# Tuning a nanobody against a Pseudomonas acyl carrier protein

The target is an acyl carrier protein from Pseudomonas. Its binding site is a mostly helical surface where methionines and other nonpolar residues lie alongside charged ones.

Target sequence: MNRNEIQQHVFNTIGRILVDKSEIHEDSSFKDLMLDEDDVNELFKQLQDDYGFEFPAAVKLRAVEKPEELILPMLVDLILMLKKDQPKRSGEKTEGTSKE

Starting nanobody (VHH): QVQLQESGGGLVQAGGSLRLSCAASGTISSILLTGWYRQAPGKERELVAGIPNFGATVYADSVKSRFTISRDNAKNTVYLQMNSLKPEDTAVYYCAAYTRDPRHPLYWGQGTQVTVSS

In silico complex, binder last:
């Protein structure tokens, strides 16, 4: 999954939480998005579940305490770095090699 | 405005070490995270290590335990210590800074070549 795909997924996830994606810019901070603590927690939970990793606790805490210090490009690149490759689904016609 | 200057790249034998430096100048108080990216020929640029201004360093799995990112606040310099280098680490390494600058949220250095020979 490349950076553009991750960025679009992050935008879509925020849009589901906020209902209206027209307020999301690619350089938005969490403060610009006006995410309350429950929204931030839901966003991190969904992204962690989708990409198979945990954000560092310091990142999640900073997003609540100083939301102006977390911007979307940083979040996208953290996901790209930390995401786990998911194994191919078993039982499908996967004749090639499969590696994690 | 943030300016980033990398140094420390070069040619090294496999198993060797290099330390890259990224000196920041300008409005450095606006920096939220400094990271090291690399780009090998024919590959996409990838973030390999990052250090947020609030701590909690992060690493890509491919470099974890071999690379260490650190910061010297007195010198406004971020370092990447690269140990146990492999030929697949050959790339141009870029320093990048994420900032609260609404016109320019991400700044790049010029890049420094790291070449690991077998």
């Amino acid at each position: 999954m490349n950076r553009n795909e991750i960025q679009q997924h992050v935008f879509n996830t925020i849009g589901r939480i906020l209902v209206d994606k027209s307020e999301i810019h690619e350089d938005s901070s969490f403060k610009d998005l006006m995410l309350d603590e429950d929204d931030v927690n839901e966003l991190f939970k969904q992204l962690q579940d989708d990409y198979g990793f945990e954000f560092p606790a310091a990142v999640k805490l900073r997003a609540v305490e100083k939301p102006e210090e977390l911007i979307l490009p940083m979040l996208v690149d953290l996901i790209l770095m930390l995401k786990k490759d998911q194994p191919k689904r078993s039982g499908e016609k996967t004749e090639g090699t499969s590696k994690e | 405005q943030v300016q980033l200057q990398e140094s420390g790249g070069g040619l090294v034998q496999a198993g060797g070490s290099l330390r890259l430096s990224c000196a920041a100048s300008g409005t450095i108080s606006s920096i939220l995270l400094t990271g090291w990216y690399r780009q090998a020929p024919g590959k996409e640029r990838e973030l390999v290590a990052g250090i947020p201004n609030f701590g909690a360093t992060v690493y890509a799995d491919s470099v974890k335990s071999r690379f260490t990112i650190s910061r010297d606040n007195a010198k406004n310099t971020v370092y990447l210590q690269m140990n146990s280098l492999k030929p697949e680490d050959t790339a141009v390494y870029y320093c990048a800074a994420y900032t609260r600058d609404p016109r320019h949220p991400l700044y790049w250095g010029q890049g420094t070549q790291v070449t690991v020979s077998s």

Every structure and effect on binding here is a computed estimate, not a measurement. Residues are numbered sequentially along each chain, not by an antibody scheme. Each step applies its swaps to the working design, the best binder so far.

## Step 1: F54L and Y98W

Problem: How do F54L and Y98W alter the interaction with the target?

Solution: The predicted interaction is diminished, and neither swap is kept. Originally, binder F54 in CDR2 rests against target A58, V59 and R62. Binder Y98 in CDR3 covers target P73, M74 and D77 and hydrogen-bonds to D77. The variant cannot be placed reliably, but losing either the phenyl ring or the tyrosine hydroxyl could matter.

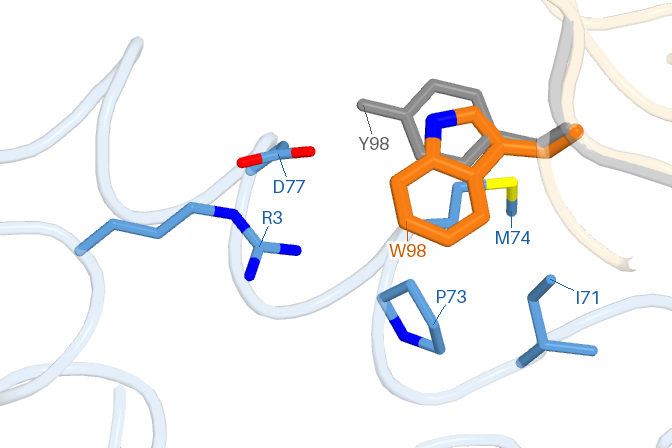
Y98W, overlaid on the earlier pose near target P73, M74 and D77, with the old side chain gray, the new one orange and target residues blue. Throughout, dashed lines are the polar contacts of just the one model drawn; the description keeps to bonds found in a majority of the models.

## Step 2: Y98W and T99P

Problem: In which direction, if any, does binding move with Y98W and T99P?

Solution: Sharply downward, by prediction, so both are discarded. Binder T99 only grazes target I71, but proline restricts the backbone and may distort CDR3 just where Y98 bonds to target D77. No dependable pose emerges to check this.

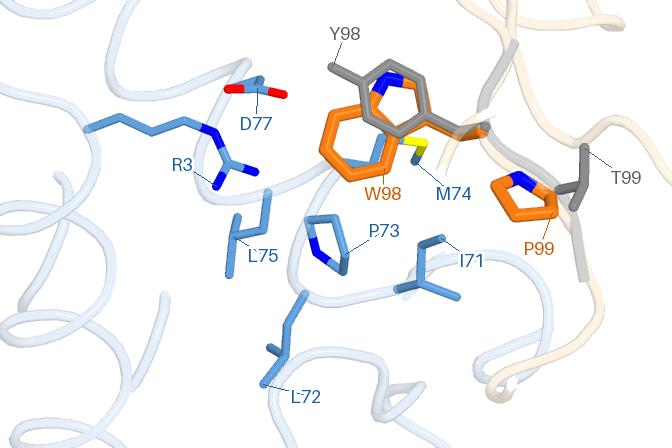
Y98W and T99P, overlaid on the earlier pose near target I71, P73, M74 and D77.

## Step 3: F54W and R100E

Problem: Assume F54W and R100E are introduced. Is binding predicted to drop?

Solution: Yes, it is predicted to drop, and the working design stands. Binder R100 in CDR3 forms a salt bridge with target D32, which glutamate would probably repel. Tryptophan may also crowd the space F54 occupies. The new geometry is uncertain, and the two effects cannot be separated.

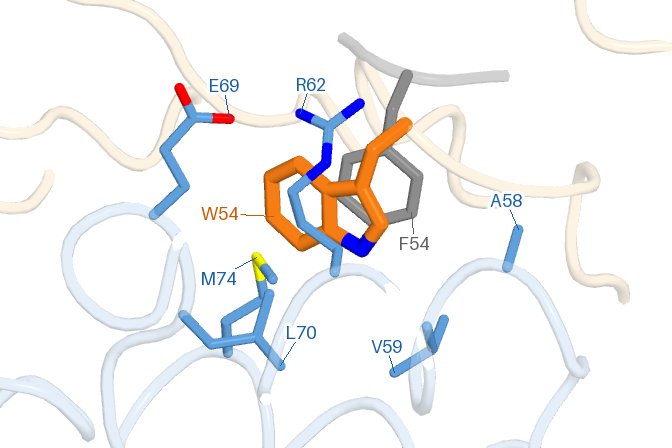
F54W, overlaid on the earlier pose near target A58, V59 and R62.

## Step 4: G50F

Problem: Does G50F cost us anything in binding?

Solution: Yes, predicted binding falls, so glycine stays. Binder G50 in CDR2 just brushes target M81. The variant has no trustworthy placement, but there may be too little room here for a ring.

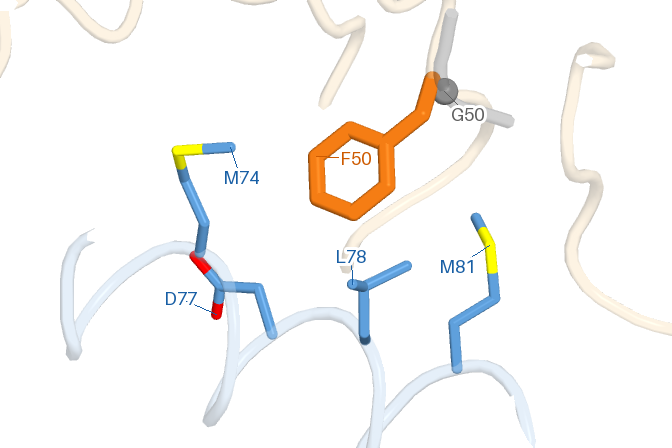
G50F beside target M74, D77, L78 and M81.

## Step 5: L32R and Y59L

Problem: What do L32R and Y59L do to the interaction?

Solution: They weaken the modelled interaction and are dropped. Binder L32 in CDR1 lies against target E69 and I71, while Y59 in CDR2 hardly reaches target M81 and L82. Arginine might seem a match for that glutamate, but no clear pose supports the pairing, and leucine's nonpolar contact may be worth more.

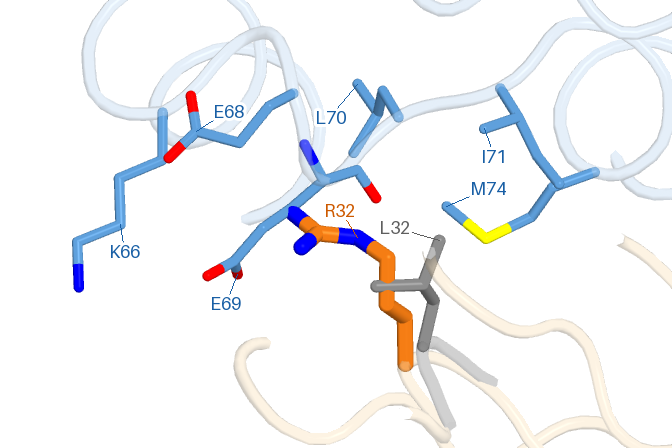
L32R, overlaid on the earlier pose near target E68, E69 and I71.

## Step 6: L32K and Y59F

Problem: Which way, if at all, do L32K and Y59F shift binding?

Solution: Steeply downward in the prediction, so neither stays. The pose is again unresolved. A second setback with a positive charge at binder position 32 suggests that leucine suits this spot better, though both steps also alter position 59.

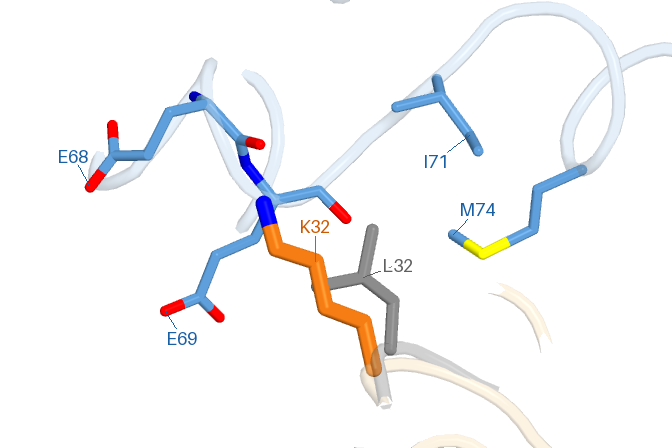
L32K, overlaid on the earlier pose near target E69, I71 and M74.

## Step 7: L33Y and Y98W

Problem: With L33Y and Y98W in place, is binding expected to fall?

Solution: Yes, a fall is expected, and both are set aside. Binder L33 in CDR1 touches target M74, but where the tyrosine would sit is unclear. Y98W now appears in three unfavorable pairs, which casts suspicion on it and leaves the effect of L33Y open.

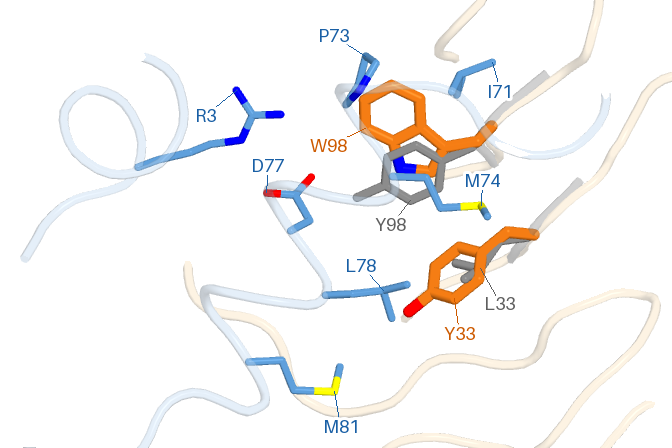
Y98W and L33Y, overlaid on the earlier pose near target M74, D77 and L78.

## Step 8: Y98R and R100V

Problem: Is there a binding cost to Y98R and R100V?

Solution: Yes, computed binding weakens, and the starting design remains. The swaps remove both the ring that meets target P73, M74 and D77 and the charge that pairs with target D32. The variant finds no settled position, so nothing shows that binder R98 compensates by pairing with target D77.

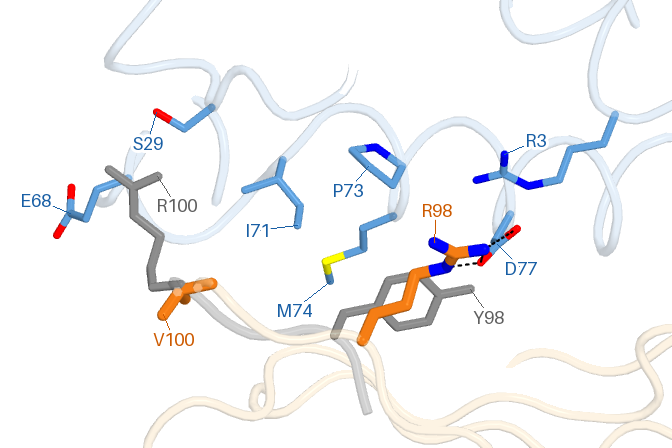
Y98R and R100V near target E68, P73, M74 and D77.

## Step 9: L33F

Problem: How does L33F alter the interaction?

Solution: The predicted interaction is greatly enhanced, and L33F enters the working design. Like leucine, binder F33 presses against target M74, and binder Y98 gains a contact with target I71. Aromatic rings pack well against methionine, so a snugger fit is a plausible reason for this single swap's gain.

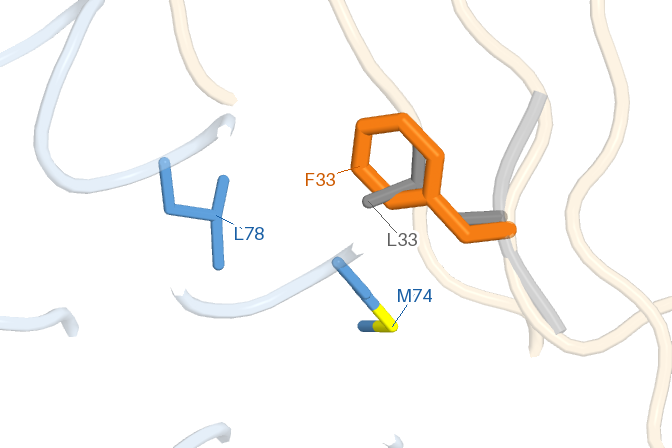
L33F beside target M74 and L78.

## Step 10: V58I and P102R

Problem: For V58I with P102R, what is the direction of any change in binding?

Solution: Upward: predicted binding improves, and both are carried forward. In CDR2, binder I58 keeps valine's contacts with target L78 and M81 and adds P56 and L82. In CDR3, binder P102 only skims target D27, whereas R102 forms a salt bridge with target D32. Either swap could supply the gain.

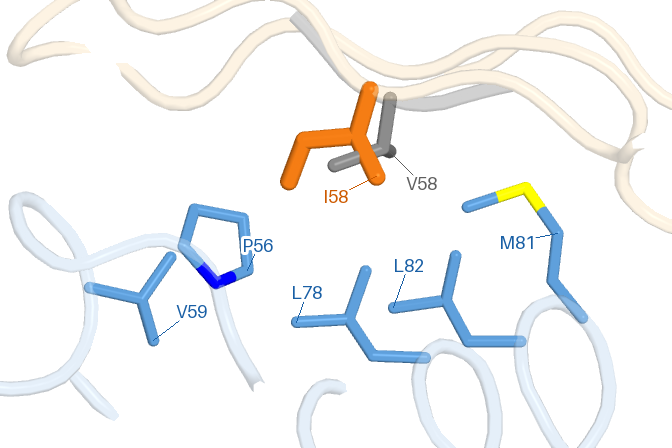
V58I among target P56, L78, M81 and L82.

## Step 11: F33I and F54L

Problem: Suppose F33I and F54L are made. Is binding predicted to drop?

Solution: Yes, a large drop is predicted, so both phenylalanines stay. Binder F33 now contacts target M74 and L78, and F54 meets target A58, V59 and R62. Smaller aliphatic side chains probably cover these surfaces less well, although the variant yields no reliable pose.

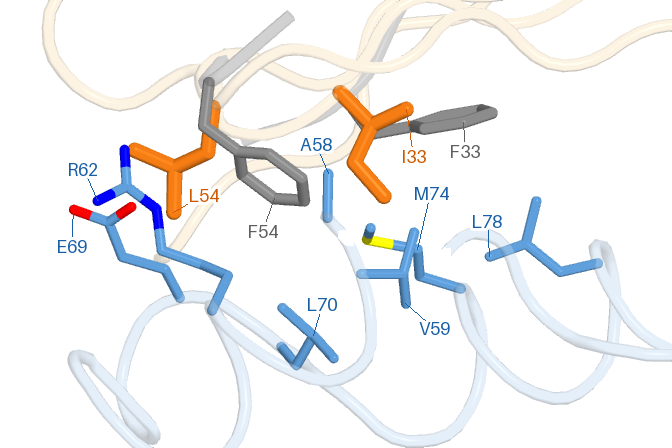
F54L and F33I, overlaid on the earlier pose near target V59, R62, M74 and L78.

## Step 12: F33Q and N53D

Problem: Do F33Q and N53D cost us any binding?

Solution: Yes, a great deal by prediction, and both are rejected. Glutamine brings a polar group to nonpolar target M74 and L78. Binder N53 in CDR2 hydrogen-bonds to target E69, which aspartate would tend to repel. With the new placement uncertain, both explanations are inferences.

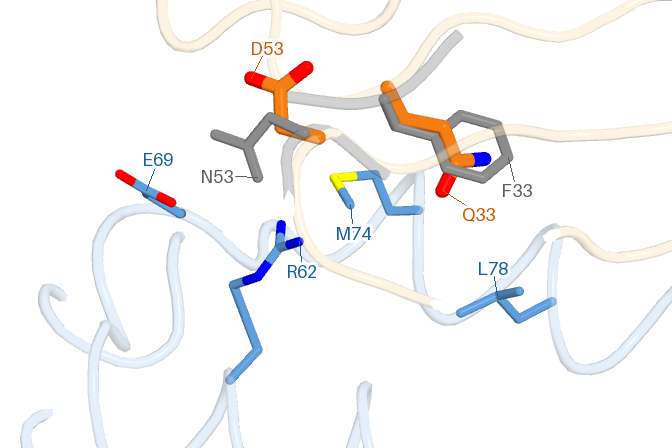
F33Q and N53D near target E69, M74 and L78.

## Step 13: P52F and I58V

Problem: How is the interaction affected by P52F and I58V?

Solution: The modelled interaction is enhanced, and both join the working design. Binder P52 in CDR2 scarcely meets target M74, but F52 spreads across target V59, M74 and L78. Restoring binder V58 gives up target L82. Elsewhere, binder L32 gains target M74 and F33 loses target L78. The new ring plausibly fills out the nonpolar patch, though it is not tested alone.

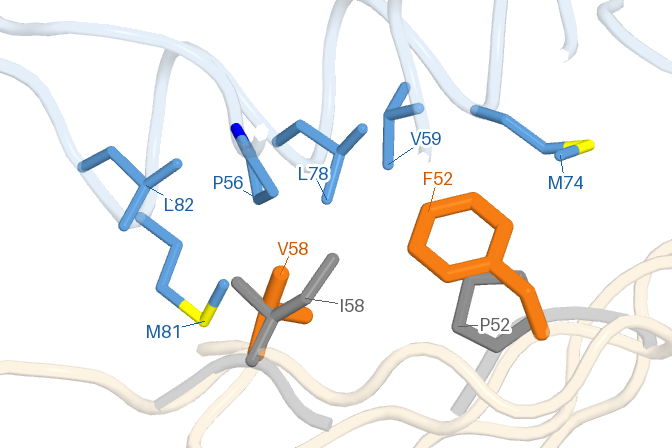
I58V and P52F among target V59, M74, L78, M81 and L82.

## Step 14: N53F and F54Q

Problem: In which direction, if any, do N53F and F54Q take binding?

Solution: Far downward, as computed, so neither is kept. Binder F53 loses the hydrogen bond to target E69 and finds no lasting contact. Binder Q54 keeps target R62 but loses A58 and V59. Binder V58 also parts from target P56 and L78. New packing between binder Y37 and target D77 apparently cannot offset these losses.

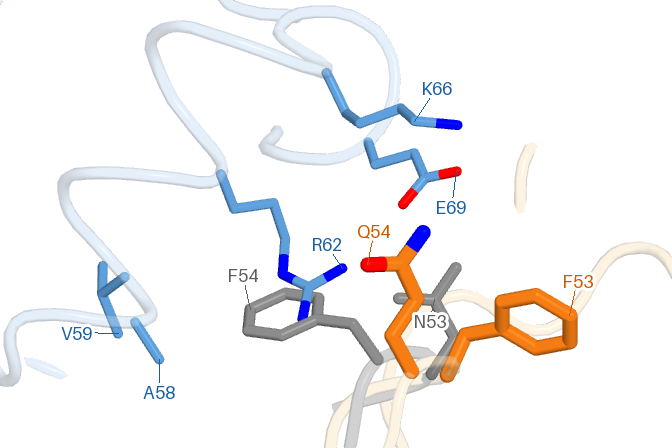
F54Q and N53F near target A58, V59, R62 and E69.

## Step 15: F33I and Y98D

Problem: If F33I and Y98D are introduced, is binding expected to drop?

Solution: Yes, a severe drop is expected, and both are discarded. Binder I33 touches target M74 and M81, but D98 loses tyrosine's contacts with target I71, P73 and M74 and sets a negative charge beside target D77. The binder shifts, and its framework residues Y37 and L47 lose their hold on that aspartate. Repulsion likely contributes, along with the loss of two rings.

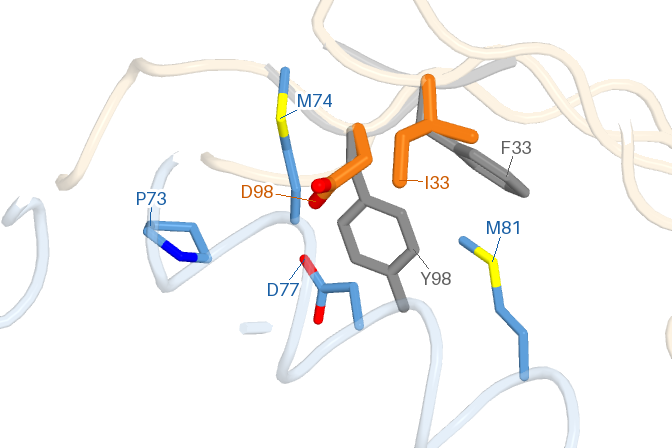
Y98D and F33I near target M74, D77 and M81, with the old binder overlaid on the new pose.

## Step 16: Y59R and R100K

Problem: Do Y59R and R100K carry a cost in binding?

Solution: No, predicted binding roughly holds, and the working design is unchanged. Binder position 59 stays at the fringe of target M81 and L82. Binder R100 by now forms a salt bridge with target E69, which K100 only grazes, so that bridge may contribute little.

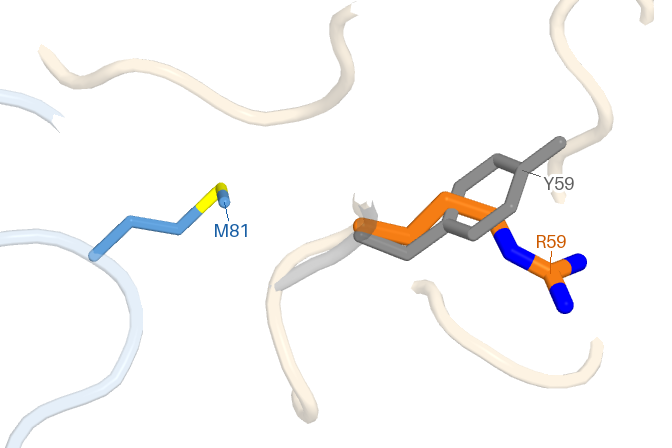
Y59R near target M81.

## Step 17: F33I and Y59F

Problem: How do F33I and Y59F change the interaction?

Solution: The predicted interaction is greatly diminished, and neither is adopted. Binder I33 still meets target M74 and F59 remains peripheral, but binder N53 loses its hydrogen bond to target E69. The missing ring at position 33 seems the likelier cause, although Y59F also features in the large loss at step 6.

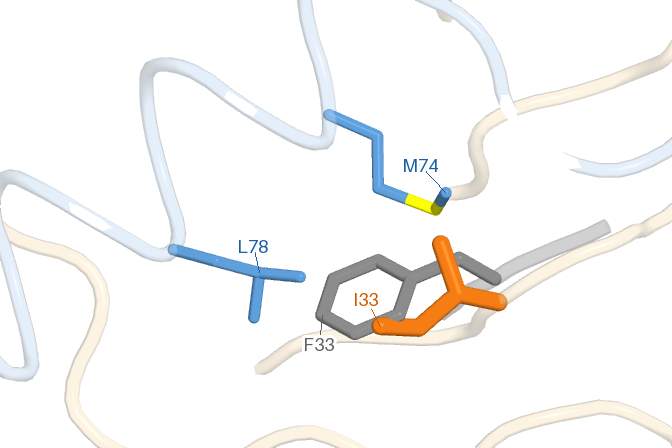
F33I beside target M74 and L78.

## Step 18: N53M and A56Y

Problem: Which way, if any, does binding move with N53M and A56Y?

Solution: No clear change is predicted, so neither is taken up. Binder M53 trades the hydrogen bond to target E69 for packing against it. In CDR2, binder A56 just brushes target A58, while Y56 covers target P56, A58 and V59. However, binder F54 loses target V59 and V58 loses target P56, so the tyrosine may mostly take over its neighbors' contacts.

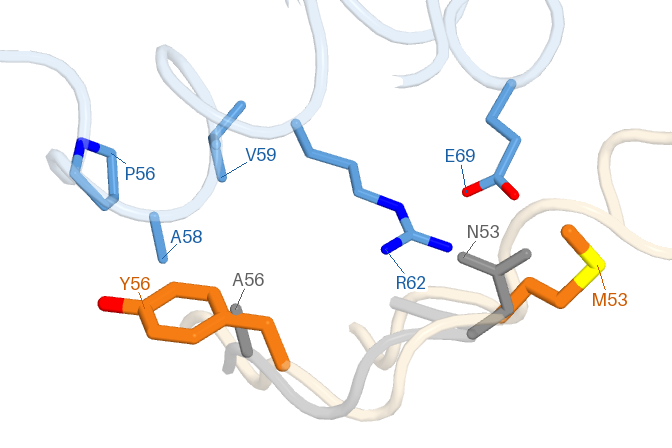
A56Y and N53M near target P56, A58, V59 and E69.

## Step 19: Y59S

Problem: Assume Y59S is introduced. Is binding predicted to drop?

Solution: No, it is predicted to stay about level, and the working design keeps Y59. Tyrosine and serine both make only glancing contact with target M81 and L82, suggesting that this ring adds little.

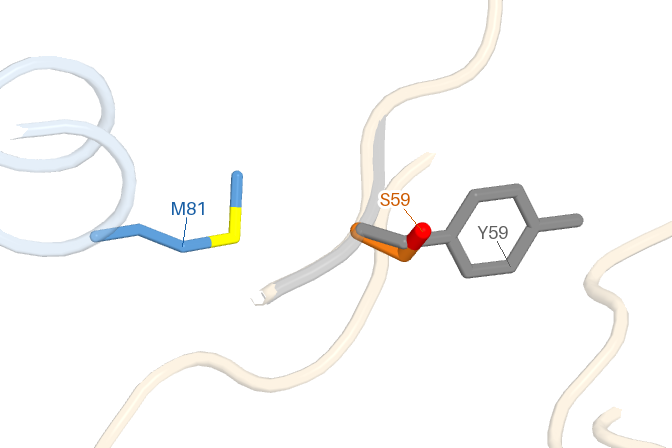
Y59S near target M81.

## The resulting design

The best design comes from step 13 and is predicted to bind far better than the start. It carries L33F, P52F and P102R, with position 58 back at valine.

Final sequence: QVQLQESGGGLVQAGGSLRLSCAASGTISSILFTGWYRQAPGKERELVAGIFNFGATVYADSVKSRFTISRDNAKNTVYLQMNSLKPEDTAVYYCAAYTRDRRHPLYWGQGTQVTVSS

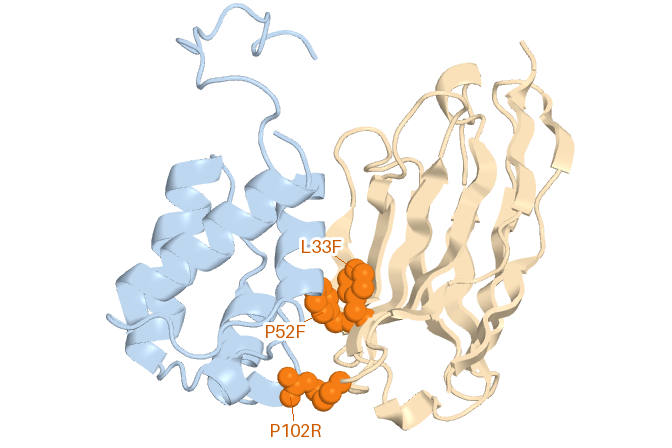
The whole final complex, with the target pale blue, the binder pale orange and the side chains changed by L33F, P52F and P102R as orange spheres.

## What does this target want from a binder?

The predictions favor aromatic cover over the target's nonpolar patch around V59, M74 and L78. Binder F33 has the clearest support, with F52 and F54 extending the cover. Aliphatic side chains complete it: binder L32 meets target M74, and L47 and V58 meet target M81.

Around that patch, the favored design supplies polar partners. Binder Y37 and Y98 hydrogen-bond to target D77, and N53 to target E69. Binder D61, R100 and R102 form salt bridges with target K84, E69 and D32, respectively. Serine at binder position 59 appears tolerated, as do K100 and M53 in the pairs tried.

The predictions disfavor a bulky ring at binder position 50. On the less direct evidence of paired swaps, they also discourage replacing F33, F54 or Y98, putting a positive charge at 32, and placing acidic residues at 53, 98 or 100, where they would face the target's own carboxylates.